# Designing a nanobody against the MgtE intracellular domain protein

The target is the magnesium transporter MgtE intracellular domain-containing protein from Oscillibacter.

Target sequence, possibly a single domain: MDDKTRQTINQLNQDPATVQRLLTSQDGRRLVEMMTQANGGAAMQQAAMSAMRGDSARITQMINQLMQSPEGAALVERINQATQK

Starting nanobody, numbered sequentially rather than by an antibody scheme: QVQLVESGGGLVQAGGSLRLSCAASGSTVSDYNMGWYRQAPGKQRELVAAILIQGTTEYADSVKGRFTISRDNAKNTVYLQMNSLKPGDTAVYYCNLLLILLLLRIQYWGQGTQVTVSS

This is the structural model for those sequences.
């Protein structure tokens, strides 16, 4: 995961209003869809359960896999640009 | 704005039952993973039961077979049915809605409801 994406995540964690706008946006909805559809959704279920127990390693792997796809990388870049001031 | 209100706690004798409710406003519960957590005095908060967005449920080993998590989308409410209660189940119970997006932990916590199980 590149430094720009990490910076975007940090900014969003500090800005709930922007998070709400992102979650209702077309790009935000597509991101949620991509993360929930990967490998038939089983990987996201396992990642969510681990995170609920306090282990974020599987979520990090899913983000890295998302960034490997052309659509995922482009979507993250658009989100990074939309959150820059 | 999302608000979570837990209810249904109280004092109950061992072997008894309680049903906890977590009523949500400002969000749709079926769009989130949901967990019931509990914290006894001097202990770390622990996950008791979870229901994922797709409906899959999981339970802590200490409550399997005794507790059931469920969701009523029409009432925008998540429940924890607790049967065969033991003194060791005494704790403050919290509900949590969780959505993870790009390492964002979008989560909301209720204020908690006390469950006390007497012997």
């Amino acid at each position: 995961m590149d430094d720009k994406t990490r910076q975007t995540i940090n900014q969003l964690n500090q800005d709930p209003a922007t998070v709400q706008r992102l979650l209702t946006s077309q790009d935000g909805r597509r991101l949620v869809e991509m993360m929930t559809q990967a490998n038939g959704g089983a990987a996201m279920q396992q990642a969510a359960m681990s995170a609920m127990r306090g282990d974020s390693a599987r979520i990090t792997q899913m983000i890295n896999q998302l960034m490997q796809s052309p659509e995922g990388a482009a979507l993250v870049e658009r989100i990074n640009q939309a959150t820059q001031k | 704005q999302v608000q979570l209100v837990e209810s249904g706690g109280g004092l109950v004798q061992a072997g008894g039952s309680l049903r906890l409710s977590c009523a949500a406003s400002g969000s749709t519960v079926s769009d989130y993973n949901m967990g019931w957590y509990r914290q006894a005095p001097g202990k770390q908060r622990e996950l008791v039961a979870a229901i994922l967005i797709q409906g899959t449920t999981e339970y802590a080993d200490s409550v399997k077979g005794r507790f059931t998590i469920s969701r009523d989308n029409a009432k925008n409410t998540v429940y924890l049915q607790m049967n065969s209660l033991k003194p060791g189940d005494t704790a403050v119970y919290y509900c949590n809605l969780l959505l993870i997006l790009l390492l964002l932990r979008i989560q909301y916590w209720g204020q908690g409801t006390q469950v006390t199980v007497s012997s």

Every structure and effect described here is a computed prediction, and no binding was measured.

## The CDR3 loop

Round 1. What does R105I do, replacing a charged arginine in the nanobody's CDR3 with hydrophobic isoleucine?

Result: Affinity is expected to stay about the same. Neither version settles into a reliable position on the target, so there are no contacts to compare. The starting design remains the incumbent, the design on which the next mutations are made.

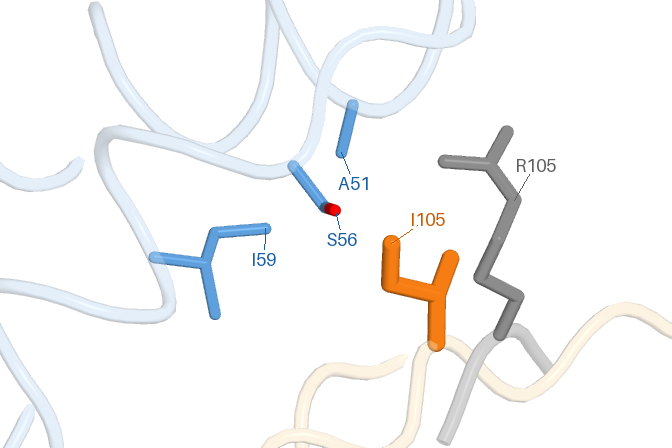
R105I is shown near target Ala51, Ser56 and Ile59, with the old side chain gray, the new one orange and target residues blue. Dashes in these pictures mark polar contacts in a single prediction; only those that persist from model to model count as bonds in the text.

Round 2. What if R105I is combined with L104V, which shortens its neighbor?

Result: The pair is expected to enhance affinity and becomes the incumbent. The nanobody now has a credible placement, with its Val104 against target Ile9 and Leu12, and its Ile105 against target Ala51 and Ile59. Both put branched hydrocarbon on nonpolar helix surfaces. Since R105I alone made no difference, L104V matters, though it may need its partner.

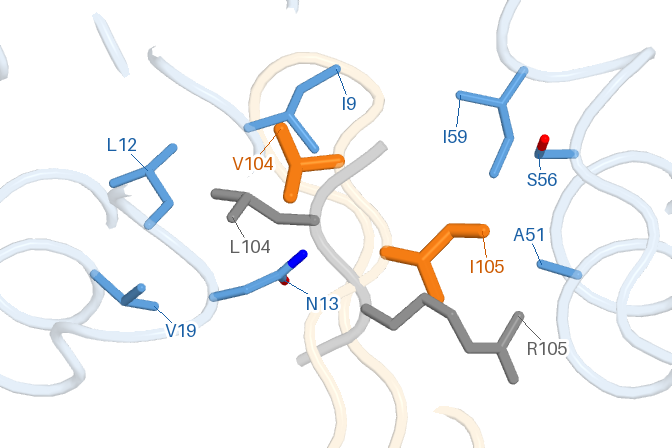
L104V and R105I are shown with target Ile9, Leu12, Ala51 and Ile59.

Round 3. How does an aromatic ring fare in the middle of CDR3, with L101F?

Result: Predicted affinity hardly moves, and the incumbent stays. Binder Leu101 rests on target Leu22 and Leu23, while phenylalanine also reaches Leu12, Val19, Gly28 and Leu31. Meanwhile, binder Leu102 loses target Ile79. The ring may be rearranging the packing without improving it overall.

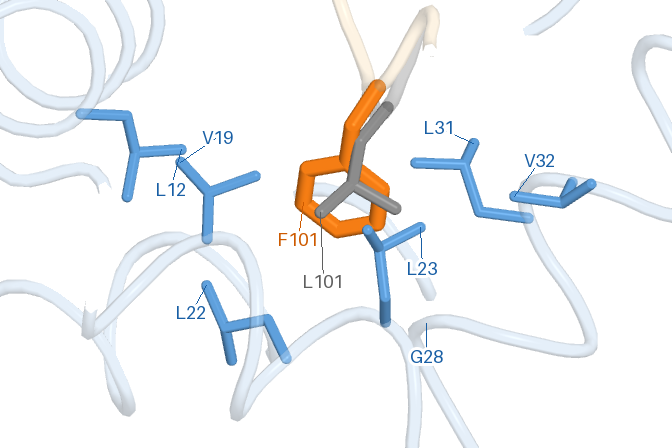
L101F is shown among target Leu12, Val19, Leu22, Leu23, Gly28 and Leu31.

Round 4. And what does proline do at that position, with L101P?

Result: This mutation is expected to enhance affinity, and it is carried forward. Pro101 meets target Val19 and Leu23, where leucine met Leu22 and Leu23. Binder Gln54 gains a hydrogen bond to target Gln45, binder Leu98 gains target Ala48, and binder Leu102 trades target Ile79 for Leu22. Binder Leu99 and Leu103 lose target Leu23 and Ile59, respectively. Proline restricts the backbone, so these scattered changes suggest a reseated loop.

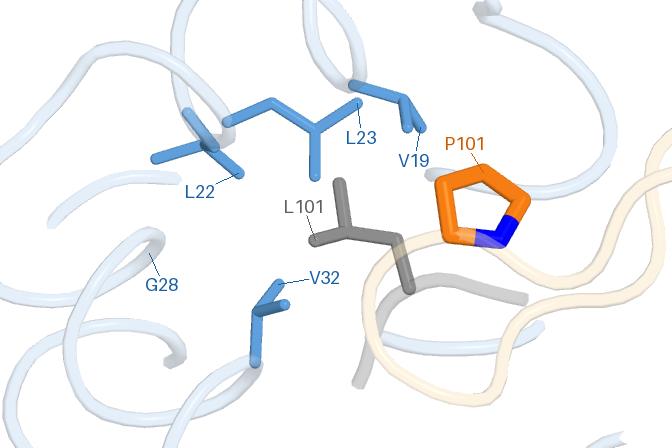
L101P is shown beside target Val19, Leu22 and Leu23.

## The edges of the interface

Round 5. What follows from Y108R, which puts a positive charge at the end of CDR3?

Result: No appreciable change in affinity is expected, so Tyr108 stays. Either side chain only grazes target Pro16, which may explain the tolerance. Binder Leu52 loses target Met49 and binder Gln54 loses its hydrogen bond to target Gln45, without evident cost.

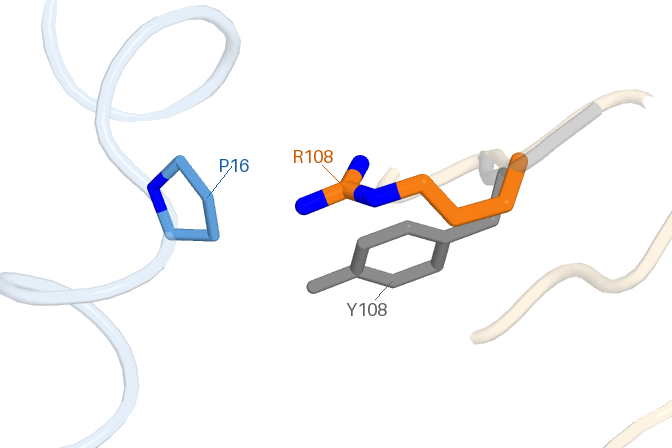
Y108R is shown next to target Pro16.

Round 6. What happens when Q54A removes an amide side chain from CDR2?

Result: Expected affinity is essentially unchanged, and the incumbent keeps Gln54. Alanine still lies against target Gln45 but cannot make glutamine's hydrogen bond. That bond seems to be worth little, as is common where water can offer the same interaction.

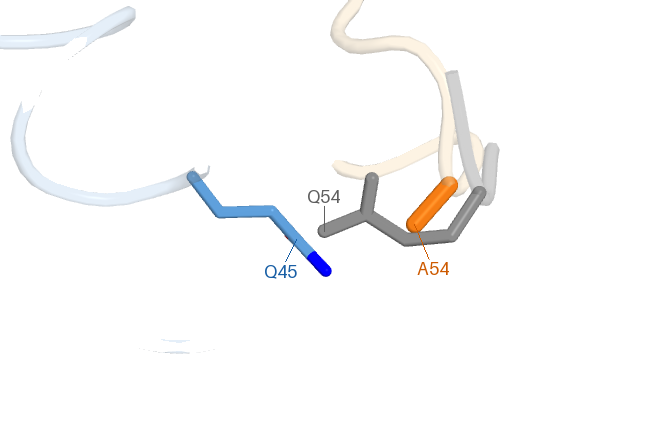
Q54A is shown with target Gln45.

Round 7. How does the design respond to M34A in CDR1 together with T56I and T57I in CDR2?

Result: Together they are expected to enhance affinity, and all three are kept. Binder position 34 skims target Met52 before and after, Ile56 makes a new, faint contact with target Gln45, and position 57 still has no lasting partner. The backbone of binder Ile105 gains a hydrogen bond to target Asn13, while binder Gln54 loses its bond to target Gln45 and binder Leu98 leaves target Ala48. No single mutation can take the credit.

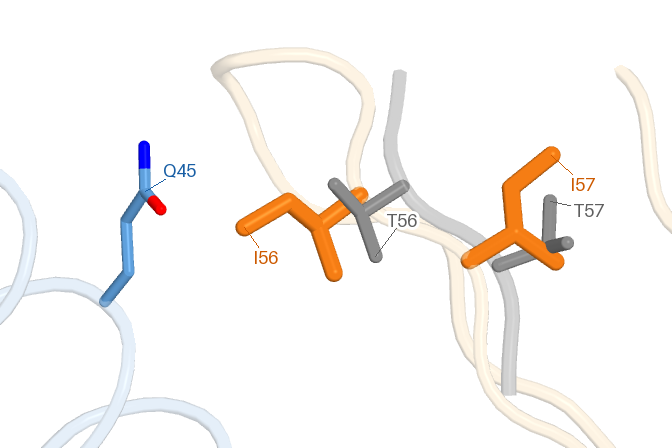
T56I and T57I are shown with target Gln45.

## The beginnings of CDR3 and CDR2

Round 8. Does it matter where a side chain branches, as L98I asks of CDR3?

Result: The swap is expected to reduce affinity, so Leu98 remains. Both isomers sit against target Ala51 and Met52, and the contacts do not explain the difference. Isoleucine branches closer to the backbone, which might suit this stretch less well.

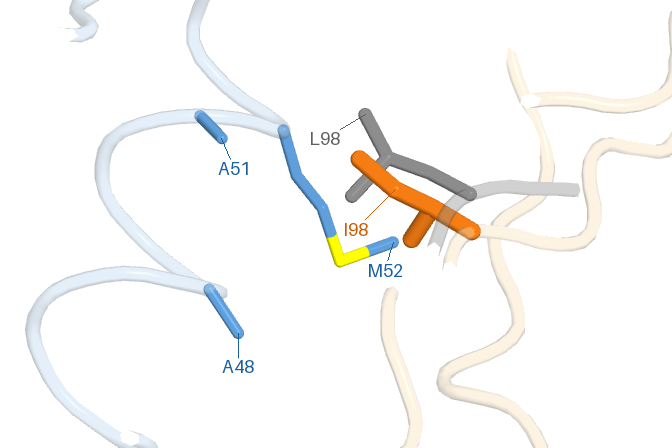
L98I is shown facing target Ala48, Ala51 and Met52.

Round 9. What about L99T, which makes the next residue smaller and more polar?

Result: Enhanced affinity is expected, and Thr99 joins the incumbent. Neither residue holds a steady contact with the target, and binder Leu52 loses target Met49, so the contacts offer no explanation. Threonine may favor a useful loop shape or suit an exposed site better.

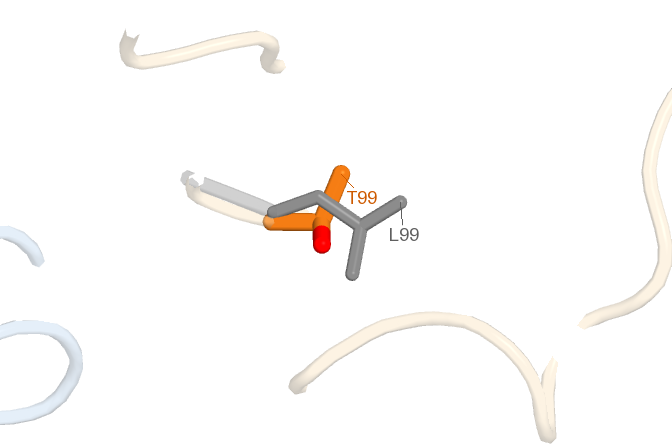
L99T is shown with no target residue near enough to draw.

Round 10. What comes of removing a methyl group from CDR2 with A50G?

Result: Affinity is predicted to hold level, and Ala50 is retained. Alanine nestles against target Met49 and Met52, whereas glycine only brushes Met52. Binder Leu52 picks up target Gln45 and Met49, which plausibly offsets the loss.

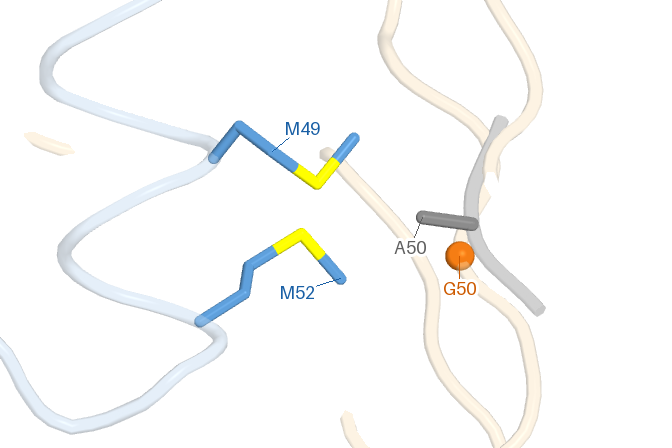
A50G is shown beside target Met49 and Met52.

## The middle of CDR3

Round 11. How do two charges fare in CDR3, introduced by L102R and Y108D?

Result: They are expected to reduce affinity sharply, and neither is kept. In the incumbent, Leu102 lies on target Leu22, Leu23, Gly28 and Leu31, and Tyr108 now rests on target Pro16. The variant cannot be placed reliably at all. Burying arginine in a nonpolar patch is a likely cost, but the aspartate may contribute too.

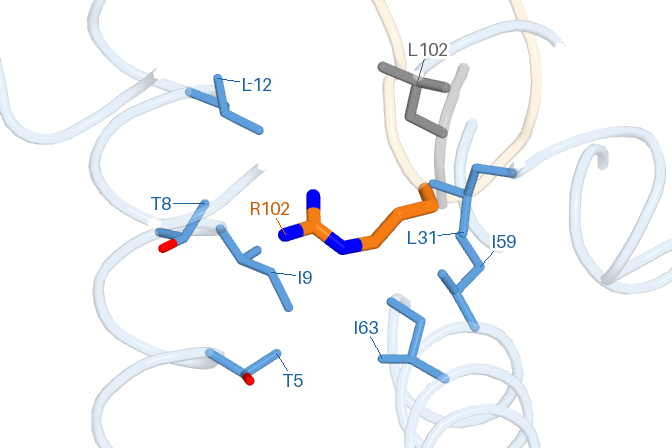
L102R is shown with target Ile9, Leu12, Leu31, Ile59 and Ile63.

Round 12. What does P101T do, exchanging the loop's proline for threonine?

Result: It is expected to enhance affinity, giving a new incumbent. Pro101 pressed against target Val19 and Leu23, while Thr101 only skims Leu23 and Val32. Binder Leu102 gains target Val19 and Val32 but loses Leu31, binder Leu103 trades target Met35 for Ile9, and binder Asn33 loosens from target Met52. Considering leucine, phenylalanine, proline and threonine together, position 101 seems to matter more for how it seats its neighbors than for its own packing.

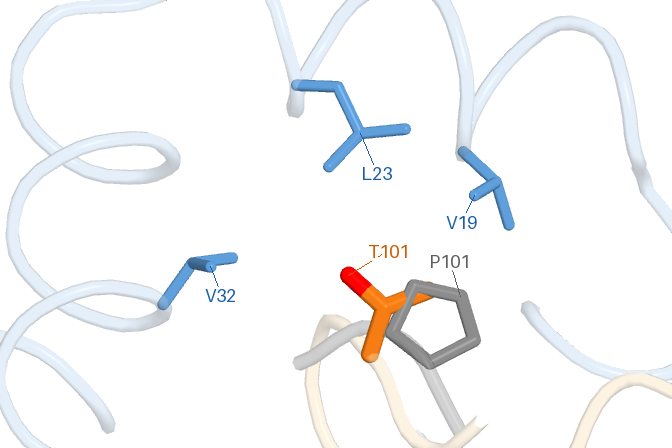
P101T is shown near target Val19, Leu23 and Val32.

Round 13. What happens if L102F enlarges the adjacent side chain while keeping it hydrophobic?

Result: A large reduction in affinity is expected, and Leu102 stays. Like leucine, phenylalanine touches target Leu22, Leu23, Gly28 and Val32, but it exchanges Val19 for Leu31. That small shift hardly accounts for the outcome. A broad, rigid ring may fit this patch poorly even though its chemistry matches.

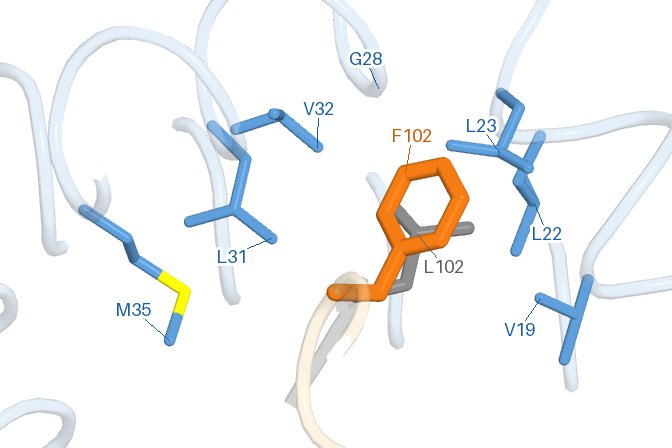
L102F is shown among target Val19, Leu22, Leu23, Gly28, Leu31 and Val32.

Round 14. How does the loop take I100P and T101K together?

Result: This pair is expected to reduce affinity greatly and is set aside. Binder Ile100 contacts target Met44, Ala47, Ala48 and Ile59, and proline keeps all but Ala47. Lys101 leans on target Leu23, which threonine only skimmed. Proline could distort the backbone, and lysine brings charge near a greasy surface, but their effects cannot be separated.

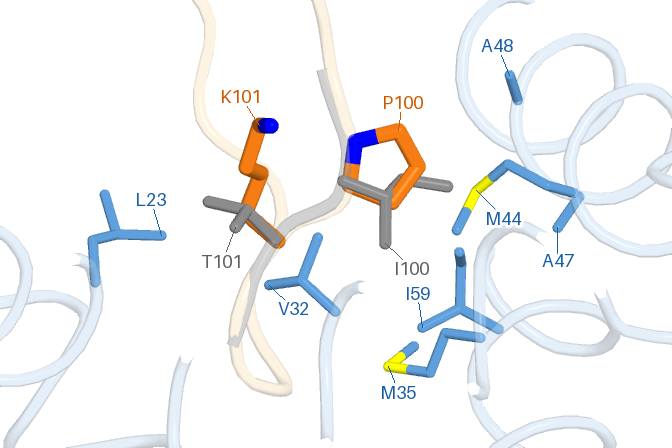
I100P and T101K are shown with target Leu23, Val32, Met44, Ala47, Ala48 and Ile59.

Round 15. What does the unbranched side chain of I100M do at this site?

Result: Methionine is expected to reduce affinity, so the incumbent keeps Ile100. Both residues reach target Met44, Ala47, Ala48 and Ile59, leaving the difference unexplained by contacts. Isoleucine may fill the site more snugly, with less flexibility to give up on binding.

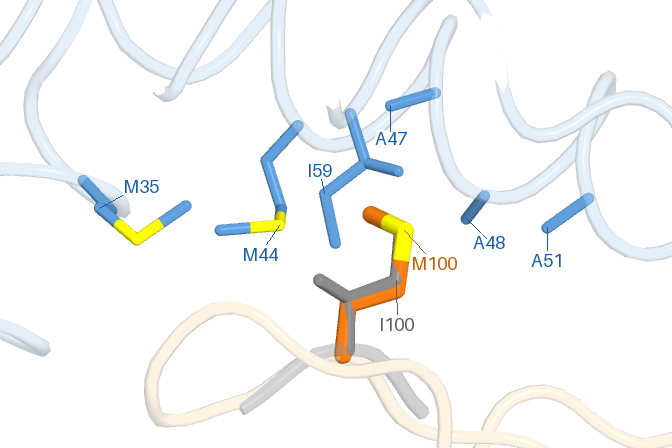
I100M is shown against target Met44, Ala47, Ala48 and Ile59.

## Across the loops

Round 16. What is the joint effect of N33R in CDR1, L52F in CDR2 and L102I in CDR3?

Result: Expected affinity falls steeply, and the incumbent stands. Beforehand, binder Asn33 lightly touches target Ala48 and Met52, binder Leu52 meets target Gln45, and binder Leu102 covers the patch around target Leu22 and Leu23. Afterward, no dependable complex emerges. Added bulk at 33 or 52, or altered branching at 102, could be responsible.

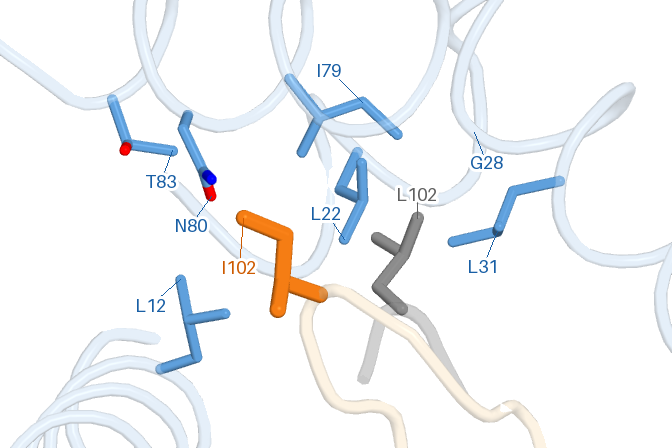
L102I is shown with target Leu12, Leu22, Gly28, Leu31 and Ile79.

Round 17. What do I56F in CDR2 and N96Q and L98A in CDR3 do in combination?

Result: The three are expected to reduce affinity severely, and none is adopted. The incumbent's Ile56 rests on target Gln45, its Asn96 grazes target Met52, and its Leu98 covers target Ala51 and Met52. The variant's placement is uncertain. Shortening Leu98 plausibly removes useful packing, though the other mutations may share the blame.

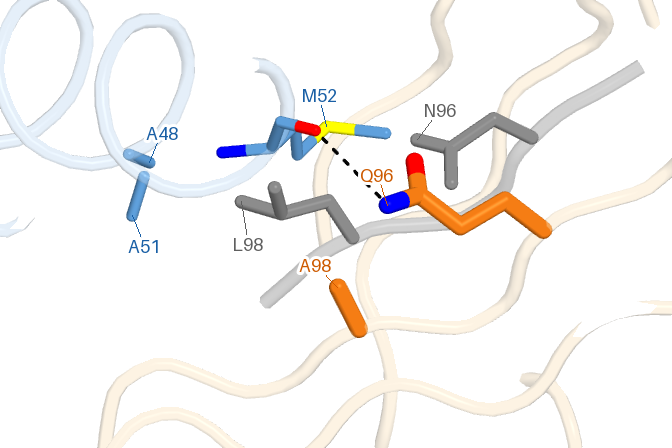
L98A and N96Q are shown near target Ala48, Ala51 and Met52.

## The whole interface

The best design overall comes from round 12 and is expected to have much higher affinity than the start, with a confidently modelled interface. It carries M34A, T56I, T57I, L99T, L101T, L104V and R105I.

Final sequence: QVQLVESGGGLVQAGGSLRLSCAASGSTVSDYNAGWYRQAPGKQRELVAAILIQGIIEYADSVKGRFTISRDNAKNTVYLQMNSLKPGDTAVYYCNLLTITLLVIIQYWGQGTQVTVSS

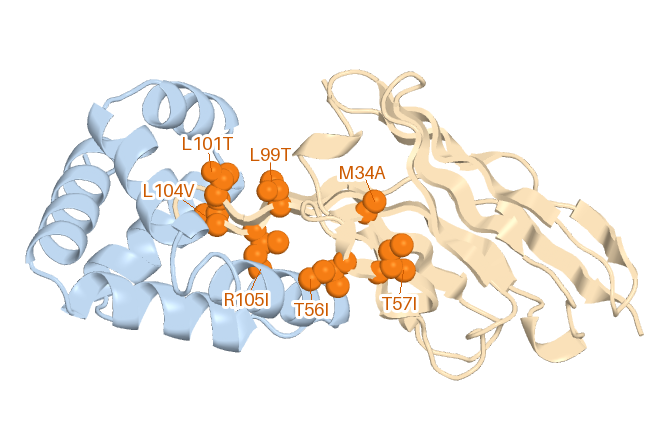
The final complex is shown with the target pale blue, the binder pale orange and side chains that differ from the start as orange spheres.

The predictions favor a CDR3 that lays aliphatic side chains across the target's helices. Binder Ile100 sits on target Met44, Ala47, Ala48 and Ile59, and binder Leu102 on target Val19, Leu22, Leu23, Gly28 and Val32. Binder Leu103 reaches target Ile9, Leu31 and Ile63, and binder Val104 reaches target Ile9, Leu12 and Asn13. Binder Leu98 and Ile105 share target Ala51, extending to Met52 and Ile59, respectively.

CDR2 and the framework support this core. Binder Leu47, Ala50 and Glu58 together cover target Met49 and Met52, and binder Tyr37 hydrogen bonds to the Met52 backbone. Binder Leu52, Gln54 and Ile56 gather around target Gln45. Trimming binder position 50 or 54 makes little predicted difference.

Within CDR3, shape appears to count as much as hydrophobicity. The predictions favor leucine at 98 and 102, isoleucine at 100, valine at 104 paired with isoleucine at 105, and threonine at 99 and 101, where direct contact is slight or absent. They disfavor isoleucine at 98, methionine at 100 and especially phenylalanine at 102. On the less direct evidence of combined mutations, they also argue against alanine at 98, proline at 100 and a charge at 102.